# Changes to a minibinder against an HTH HARE-type domain

An arginine in the short loop joining a helix to a strand marks this site on the HTH HARE-type domain-containing protein from Acidimicrobiales. A 75-residue helical minibinder was varied against it, each round being compared with the best design so far, called the template. All structures and binding effects were predicted by computation, and experiments might show otherwise.

Target sequence: MEPMPIRGLLLRRAVLGVLLRERGSMTVAEVVSELHARGVTTSAATHKPPNAVVADLLGYQVRIGRVVRIRRGVYSAMPAAFSRTTKWRCLHWQDGLPTSHEF

Starting binder: EEDEEDEAEFEADAAEMSLDDLRRMLAGTARQYRELYLELLAKGNVDDADSVAEQFRAYRRKMRRAIRRQAREQQ

Folding the sequences together gives this model.
Amino acid sequence: MEPMPIRGLLLRRAVLGVLLRERGSMTVAEVVSELHARGVTTSAATHKPPNAVVADLLGYQVRIGRVVRIRRGVYSAMPAAFSRTTKWRCLHWQDGLPTSHEF
Amino acid sequence: EEDEEDEAEFEADAAEMSLDDLRRMLAGTARQYRELYLELLAKGNVDDADSVAEQFRAYRRKMRRAIRRQAREQQ
């Protein structure tokens, strides 16, 4: 039951928020580890392990320029490519989590 | 489908920014990509640097398109 599965826009903001707080690049495994440390994980509905789900998500973010792929499996955020509002939403992604399930 | 959602999110952000804001965003992003590119070259990671430059050019095309669209709408 722990960690809590998340998906969709919340998962996207969580992954981007993790990268935005990092001053360097992160591997996919490091991103997943940070999500788990924050009590969340990817949804099992896709039948894919968390690393695969996060890697797929990051590939789409590279297309729009918010994330750069340094090399396979290694990503960095490009903060200047975020609007102020989108950046704030990503940095504050945990505000979207339900609070009652943490017990 | 996910590609279409990501493209729509990019366009929605751009549509709510002024022309000056878009130009400042492109300039700032260009500086960040250049810094990363130069760092990779300094480390000897030439293939990675080339990939980063290609990623910036793709982003620049999208941003220039958004800037042109916004400029037309302000007339």

In the starting model, acidic residues on the binder's helix 1 paired with target R12 and R66. Helix 2 lay against target M78, A80 and A81, and helix 3 followed the target strand around V68. All changes below are in the binder.

## 1. Y33I+S51E+Q55E

Y33I+S51E+Q55E greatly reduced predicted binding. Y33, on helix 2, had packed against target V68 and M78. On helix 3, Q55 had touched target V68 and hydrogen-bonded to the backbone of R69, a residue that S51 only grazed. The variant had no reliable pose, so the loss of the ring could not be separated from the added charges.

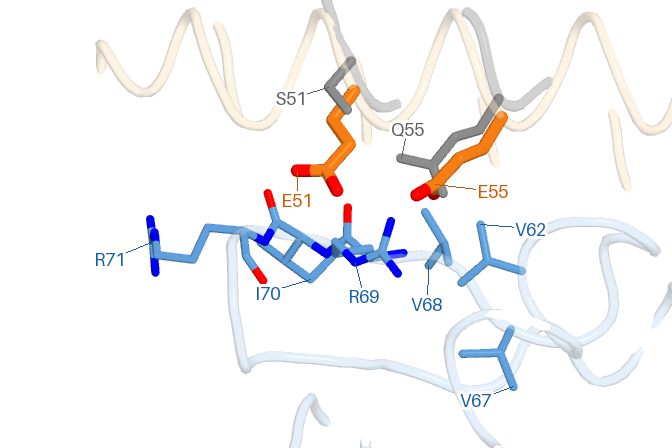
Q55E and S51E, overlaid on the earlier pose near target V68, R69 and R71, with old side chains gray, new ones orange and target residues blue. These views use one predicted model apiece and draw its polar contacts as dashes; the text follows the consensus of the predictions, so the two can differ.

## 2. E7Y+D13L+Q55E

With E7Y+D13L+Q55E, the design was expected to be a much weaker binder. E7 had made no lasting contact, but D13, also on helix 1, had formed a salt bridge with target R66 and a hydrogen bond to T86. Leucine can make neither. Q55E was again present, and again no dependable pose emerged.

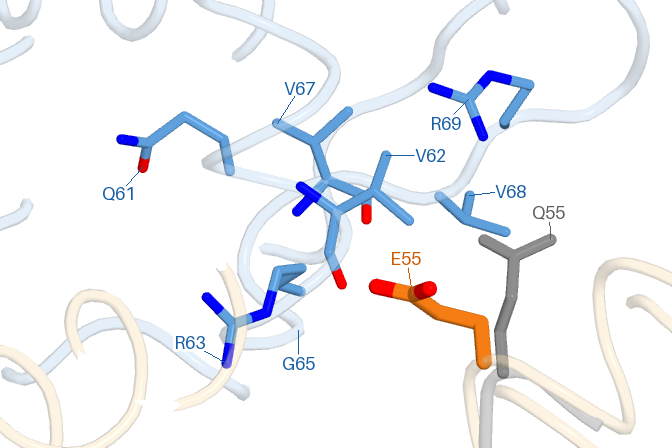
Q55E, overlaid on the earlier pose beside target V62, V68 and R69.

## 3. D3E+D6A+E16A

D3E+D6A+E16A greatly improved predicted binding. All three sit on helix 1. E3 kept the packing against target Y60 and added a salt bridge to R63. A6 gave up the salt bridge to target R12 and lay lightly against Y60, Q61 and I64, while binder E2 took up pairing with R12. Position 16 had no steady contact in either form. Removing two carboxylates may have eased repulsion along this very acidic helix, although no change was tested alone. This variant became the template.

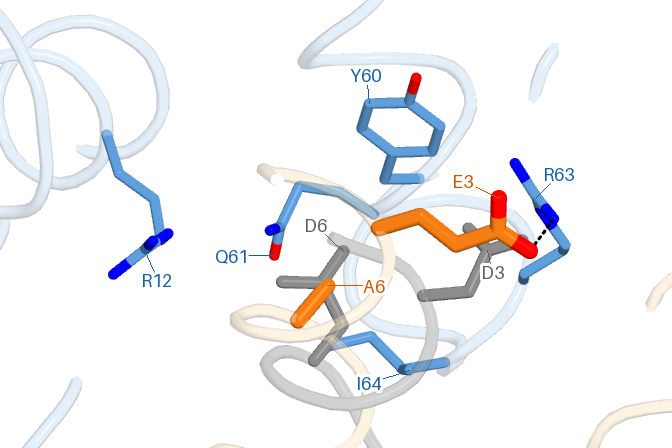
D6A and D3E with target R12, Y60, Q61, R63 and I64.

## 4. M17Q+Y59F

After M17Q+Y59F, predicted binding was improved. Q17, in the loop following helix 1, packed against target S83, where methionine had made no steady contact. F59, on helix 3, met target G65 and A81 as tyrosine had, suggesting that the hydroxyl was dispensable. Binder A6 also settled against target R12, although E9, M25 and L36 lost some packing. Both changes were carried forward.

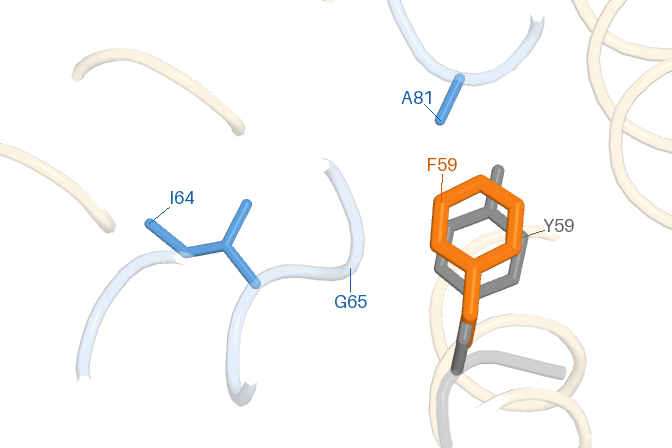
Y59F beside target I64, G65 and A81.

## 5. E2Y+T29V+K62I

E2Y+T29V+K62I gave a design expected to bind far more weakly. Y2 packed against target L57 and Y60 but forfeited the salt bridge to R12. On helix 2, valine kept the shape of T29 without its hydroxyl, so hydrogen bonds to the backbone of target A80 and A81 gave way to packing alone. I62, on helix 3, lost the lysine's contact with target I64. The new hydrophobic contacts apparently did not compensate.

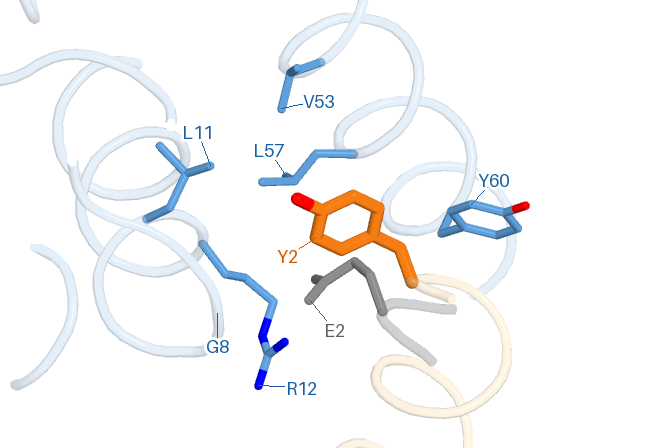
E2Y near target R12, L57 and Y60.

## 6. E3D+Q17M+F59Y

E3D+Q17M+F59Y, which restored three starting residues, reduced predicted binding. D3 still reached target Y60 and R63, so that salt bridge did not require glutamate. Y59 retained the contacts with target G65 and A81, but M17 only brushed S83, and binder A6 lost its packing on target R12. The result was consistent with round 4.

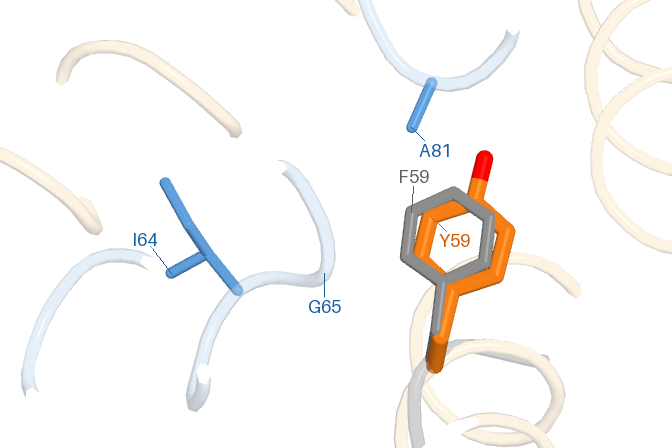
F59Y beside target I64, G65 and A81.

## 7. E2V+F10K+M25Y

Under E2V+F10K+M25Y, predicted binding was sharply reduced. In the template, E2 paired with target R12, F10 on helix 1 packed against I64, and M25 on helix 2 lay against F82 and S83. The variant removed an acid and introduced a lysine facing an arginine-rich surface, a plausible mismatch. Without a trustworthy pose, the cause remained uncertain.

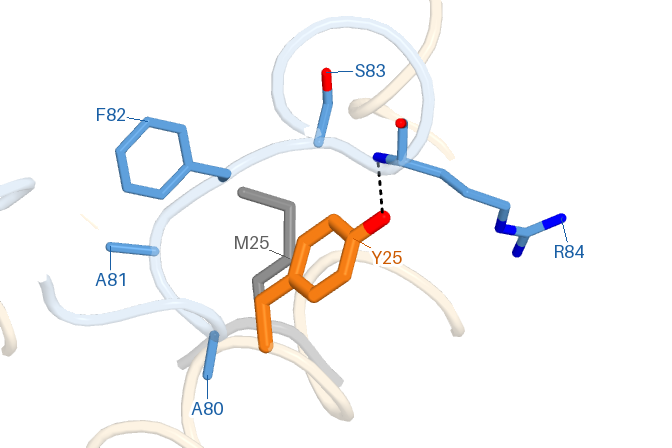
M25Y near target A81, F82 and S83.

## 8. E2W+D13T+S51Y+K62V

The E2W+D13T+S51Y+K62V variant was expected to be a much weaker binder. W2 spread across target G8, L11, D56, L57 and Y60, and Y51 hydrogen-bonded to R69. However, the salt bridges from binder positions 2 and 13 to target R12 and R66 disappeared, along with the hydrogen bonds from D13 to target S83 and T86. V62 also lost touch with target I64. Added aromatic surface seemed a poor exchange for these interactions.

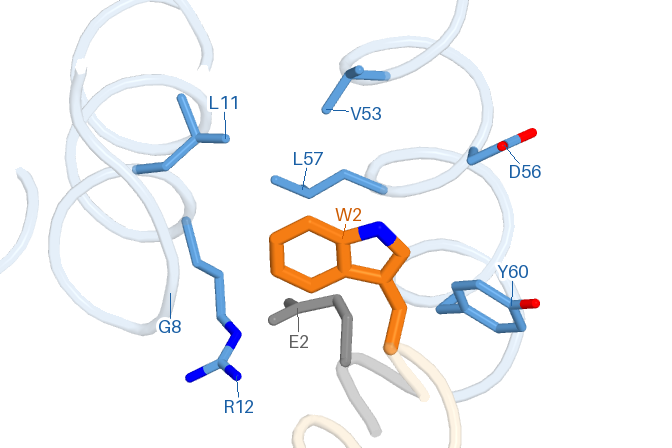
E2W among target G8, L11, R12, D56, L57 and Y60.

## 9. F10L+F59L

F10L+F59L strongly reduced predicted binding. L10 still packed against target I64, whereas L59 kept G65 but lost A81. Binder K62 traded its packing on target I64 for a hydrogen bond to the R63 backbone. Both replacements were hydrophobic, which suggested that the size or flat shape of at least one ring mattered, either at the interface or within the binder.

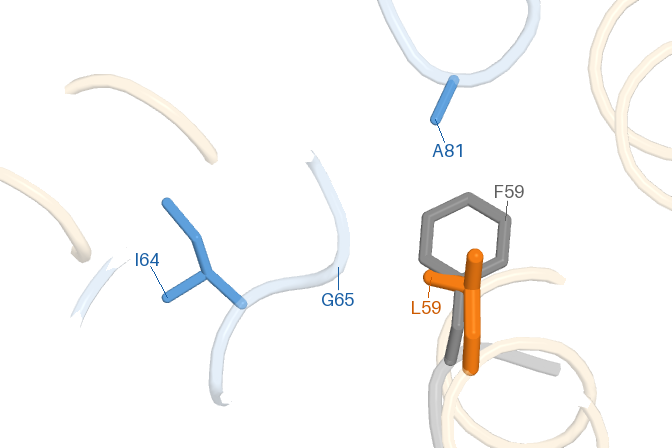
F59L with target I64, G65 and A81.

## 10. E3Y+E5F+K62Y

Predicted binding for E3Y+E5F+K62Y was reduced. Y3 maintained the packing on target Y60, and Y62 that on I64. The salt bridges from binder E3 to target R63 and from binder E5 to target R12 were lost, and F5 scarcely reached R12. The missing charge pairs were the likeliest explanation.

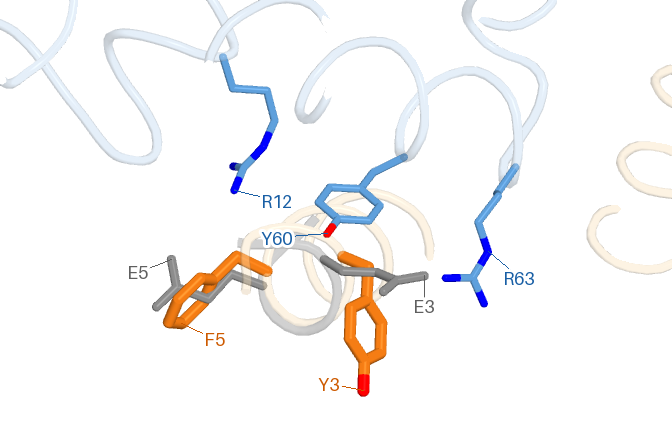
E3Y and E5F near target R12, Y60 and R63.

## 11. G28E+A53R

G28E+A53R left predicted binding essentially unchanged. Position 28, on helix 2, only skimmed target A80 as either residue, and position 53, on helix 3, had no stable target contact. These peripheral positions appeared to tolerate charge, and the template was retained.

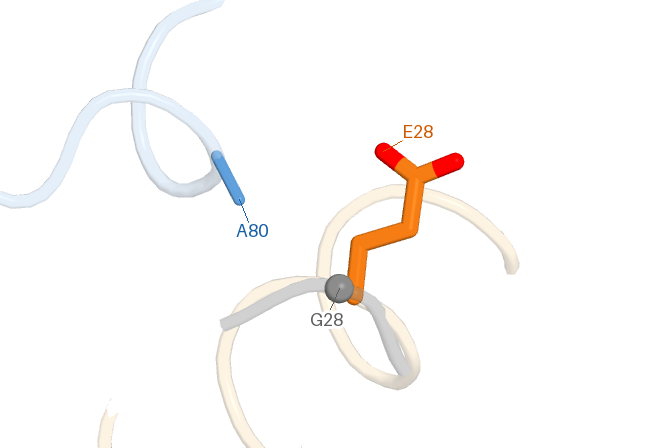
G28E beside target A80.

## 12. Q32E+R57E

With Q32E+R57E, predicted binding was about the same. E32, on helix 2, preserved the hydrogen bond to the backbone of target A80 and extended its packing to M78 and P79. Position 57, on helix 3, stayed clear of the target. The broader contact brought no evident net benefit, and neither change was adopted in this round.

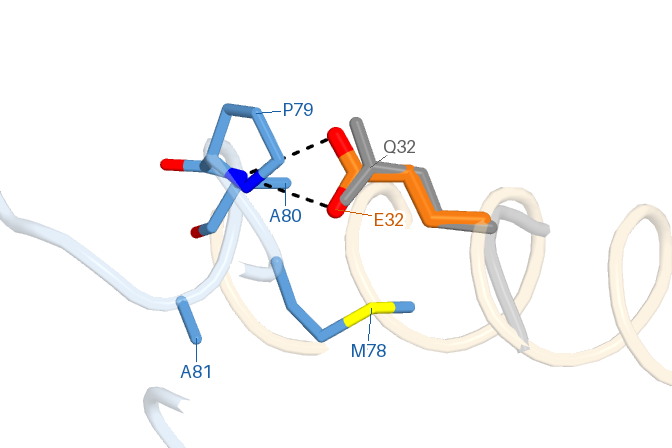
Q32E against target M78, P79, A80 and A81.

## 13. E3S+E5Q+S51P+K62A

E3S+E5Q+S51P+K62A produced a large reduction in predicted binding. S3 still met target Y60, but neither it nor Q5 could sustain the salt bridges to target R63 and R12. A62 lost the contact with target I64. P51 made no lasting contact and, lacking a backbone NH, may have disturbed helix 3.

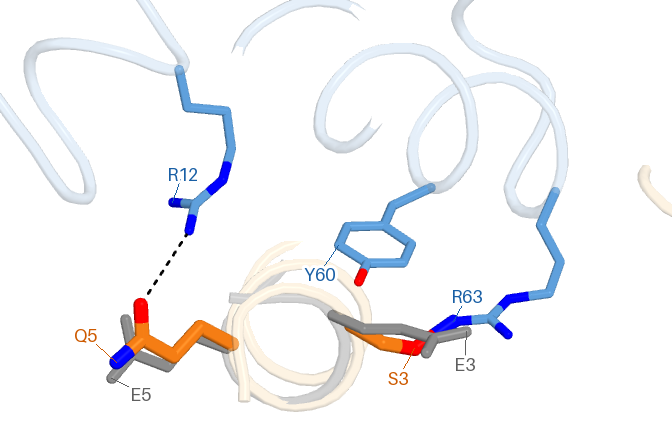
E3S and E5Q with target R12, Y60 and R63.

## 14. F10I+M25F+F59Y

For F10I+M25F+F59Y, a far weaker binder was expected. The original residues had packed against target I64, F82 and S83, and G65 and A81, respectively, but the variant could not be placed with confidence. Earlier designs had accommodated Y59, so suspicion fell more on the branched I10 or the rigid ring of F25.

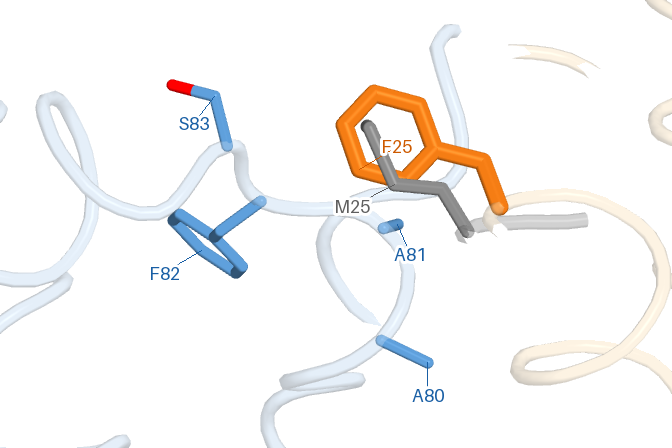
M25F near target A81, F82 and S83.

## 15. E3S+D13H+L36Q+Q55E

E3S+D13H+L36Q+Q55E greatly reduced predicted binding. It removed the acids that had paired with target R63 and R66 and made L36, which had packed against target V68, polar. It also charged position 55, where a carboxylate cannot donate a backbone hydrogen bond as glutamine can. Like the earlier Q55E variants, this one lacked a reliable pose, though that change was never isolated.

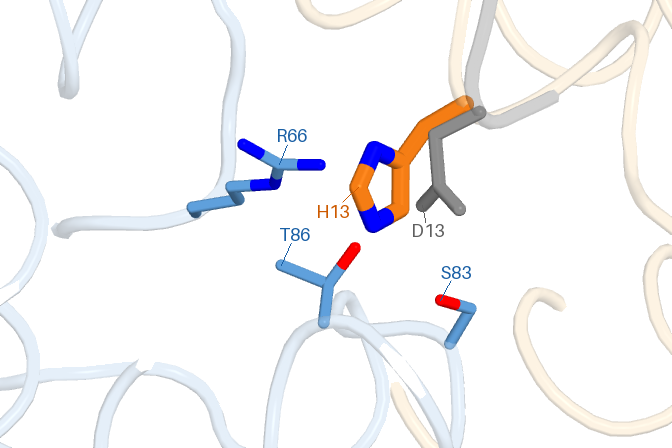
D13H, overlaid on the earlier pose near target R66, S83 and T86.

## 16. Q32E+L36V+E39R+A58R

The Q32E+L36V+E39R+A58R design was expected to be a stronger binder. E32 repeated its contacts from round 12. The smaller V36 left target V68 and only brushed I70 and M78, and R39 made no steady contact. On helix 3, R58 newly packed against target R63, while binder Y33 gained a hydrogen bond to the backbone of target G65. These additions may explain the gain, but no single change could be credited. All four entered the template.

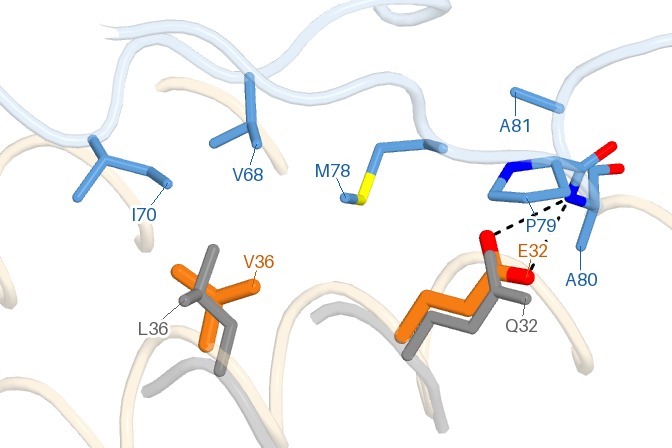
Q32E and L36V with target V68, I70, M78, P79 and A80.

## 17. E7M+F10E+M25K+V52L

Following E7M+F10E+M25K+V52L, predicted binding was much reduced. The pose shifted, with E10 forming a salt bridge to target R66 and a hydrogen bond to Q61 but abandoning I64. Binder E9 lost its own pairing with R66, and binder E3 lost target Y60 and R63. K25 barely met target F82, M7 grazed Y60, and L52 remained on V68. The new charge pairs, including binder D48 with target R71, seemingly did not offset the displaced contacts.

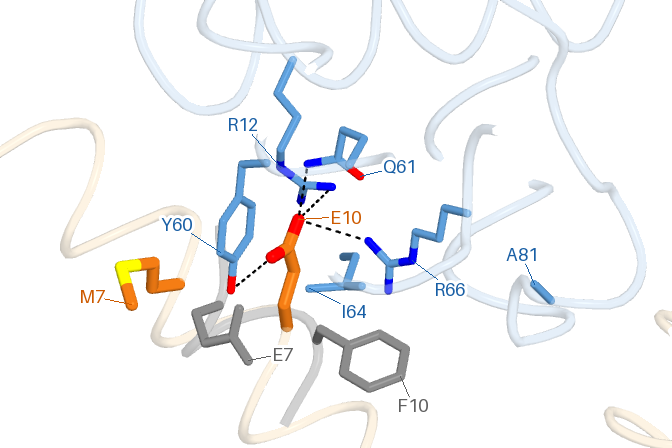
F10E and E7M near target Y60, Q61, I64 and R66.

## What the target favors

The best design came from round 16 and was expected to be a much stronger binder than the start, with a confidently modelled interface. It carried D3E+D6A+E16A+M17Q+Q32E+L36V+E39R+A58R+Y59F.

Final binder: EEEEEAEAEFEADAAAQSLDDLRRMLAGTAREYREVYLRLLAKGNVDDADSVAEQFRRFRRKMRRAIRRQAREQQ

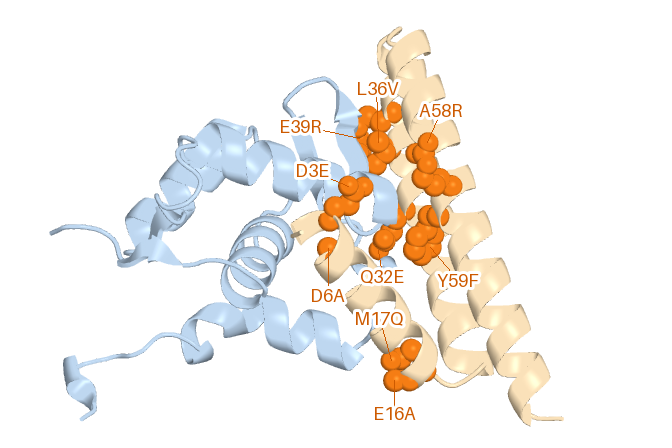
The final complex, with the target pale blue, the binder pale orange and side chains differing from the start as orange spheres.

The predictions favored acids on the binder's helix 1 facing the target arginines: E2 and E5 for R12, E3 for R63, and E9 and D13 for R66. Alanine suited position 6 between them, and glutamine at 17 met target S83.

Elsewhere, they favored binder rings at F10 and F59 around target I64, G65 and A81, a flexible M25 against F82 and S83, and Y33 and V52 against V68. Polar binder side chains at T29, E32, Y33 and Q55 bonded to the target backbone, while the long R58 and K62 lay against target R63 and I64.

Because changes came in groups, these preferences remain inferences. The predictions argued against trading the arginine-paired acids for aromatic or neutral residues, replacing F10 or M25, shrinking F59 or K62, and placing glutamate at position 55.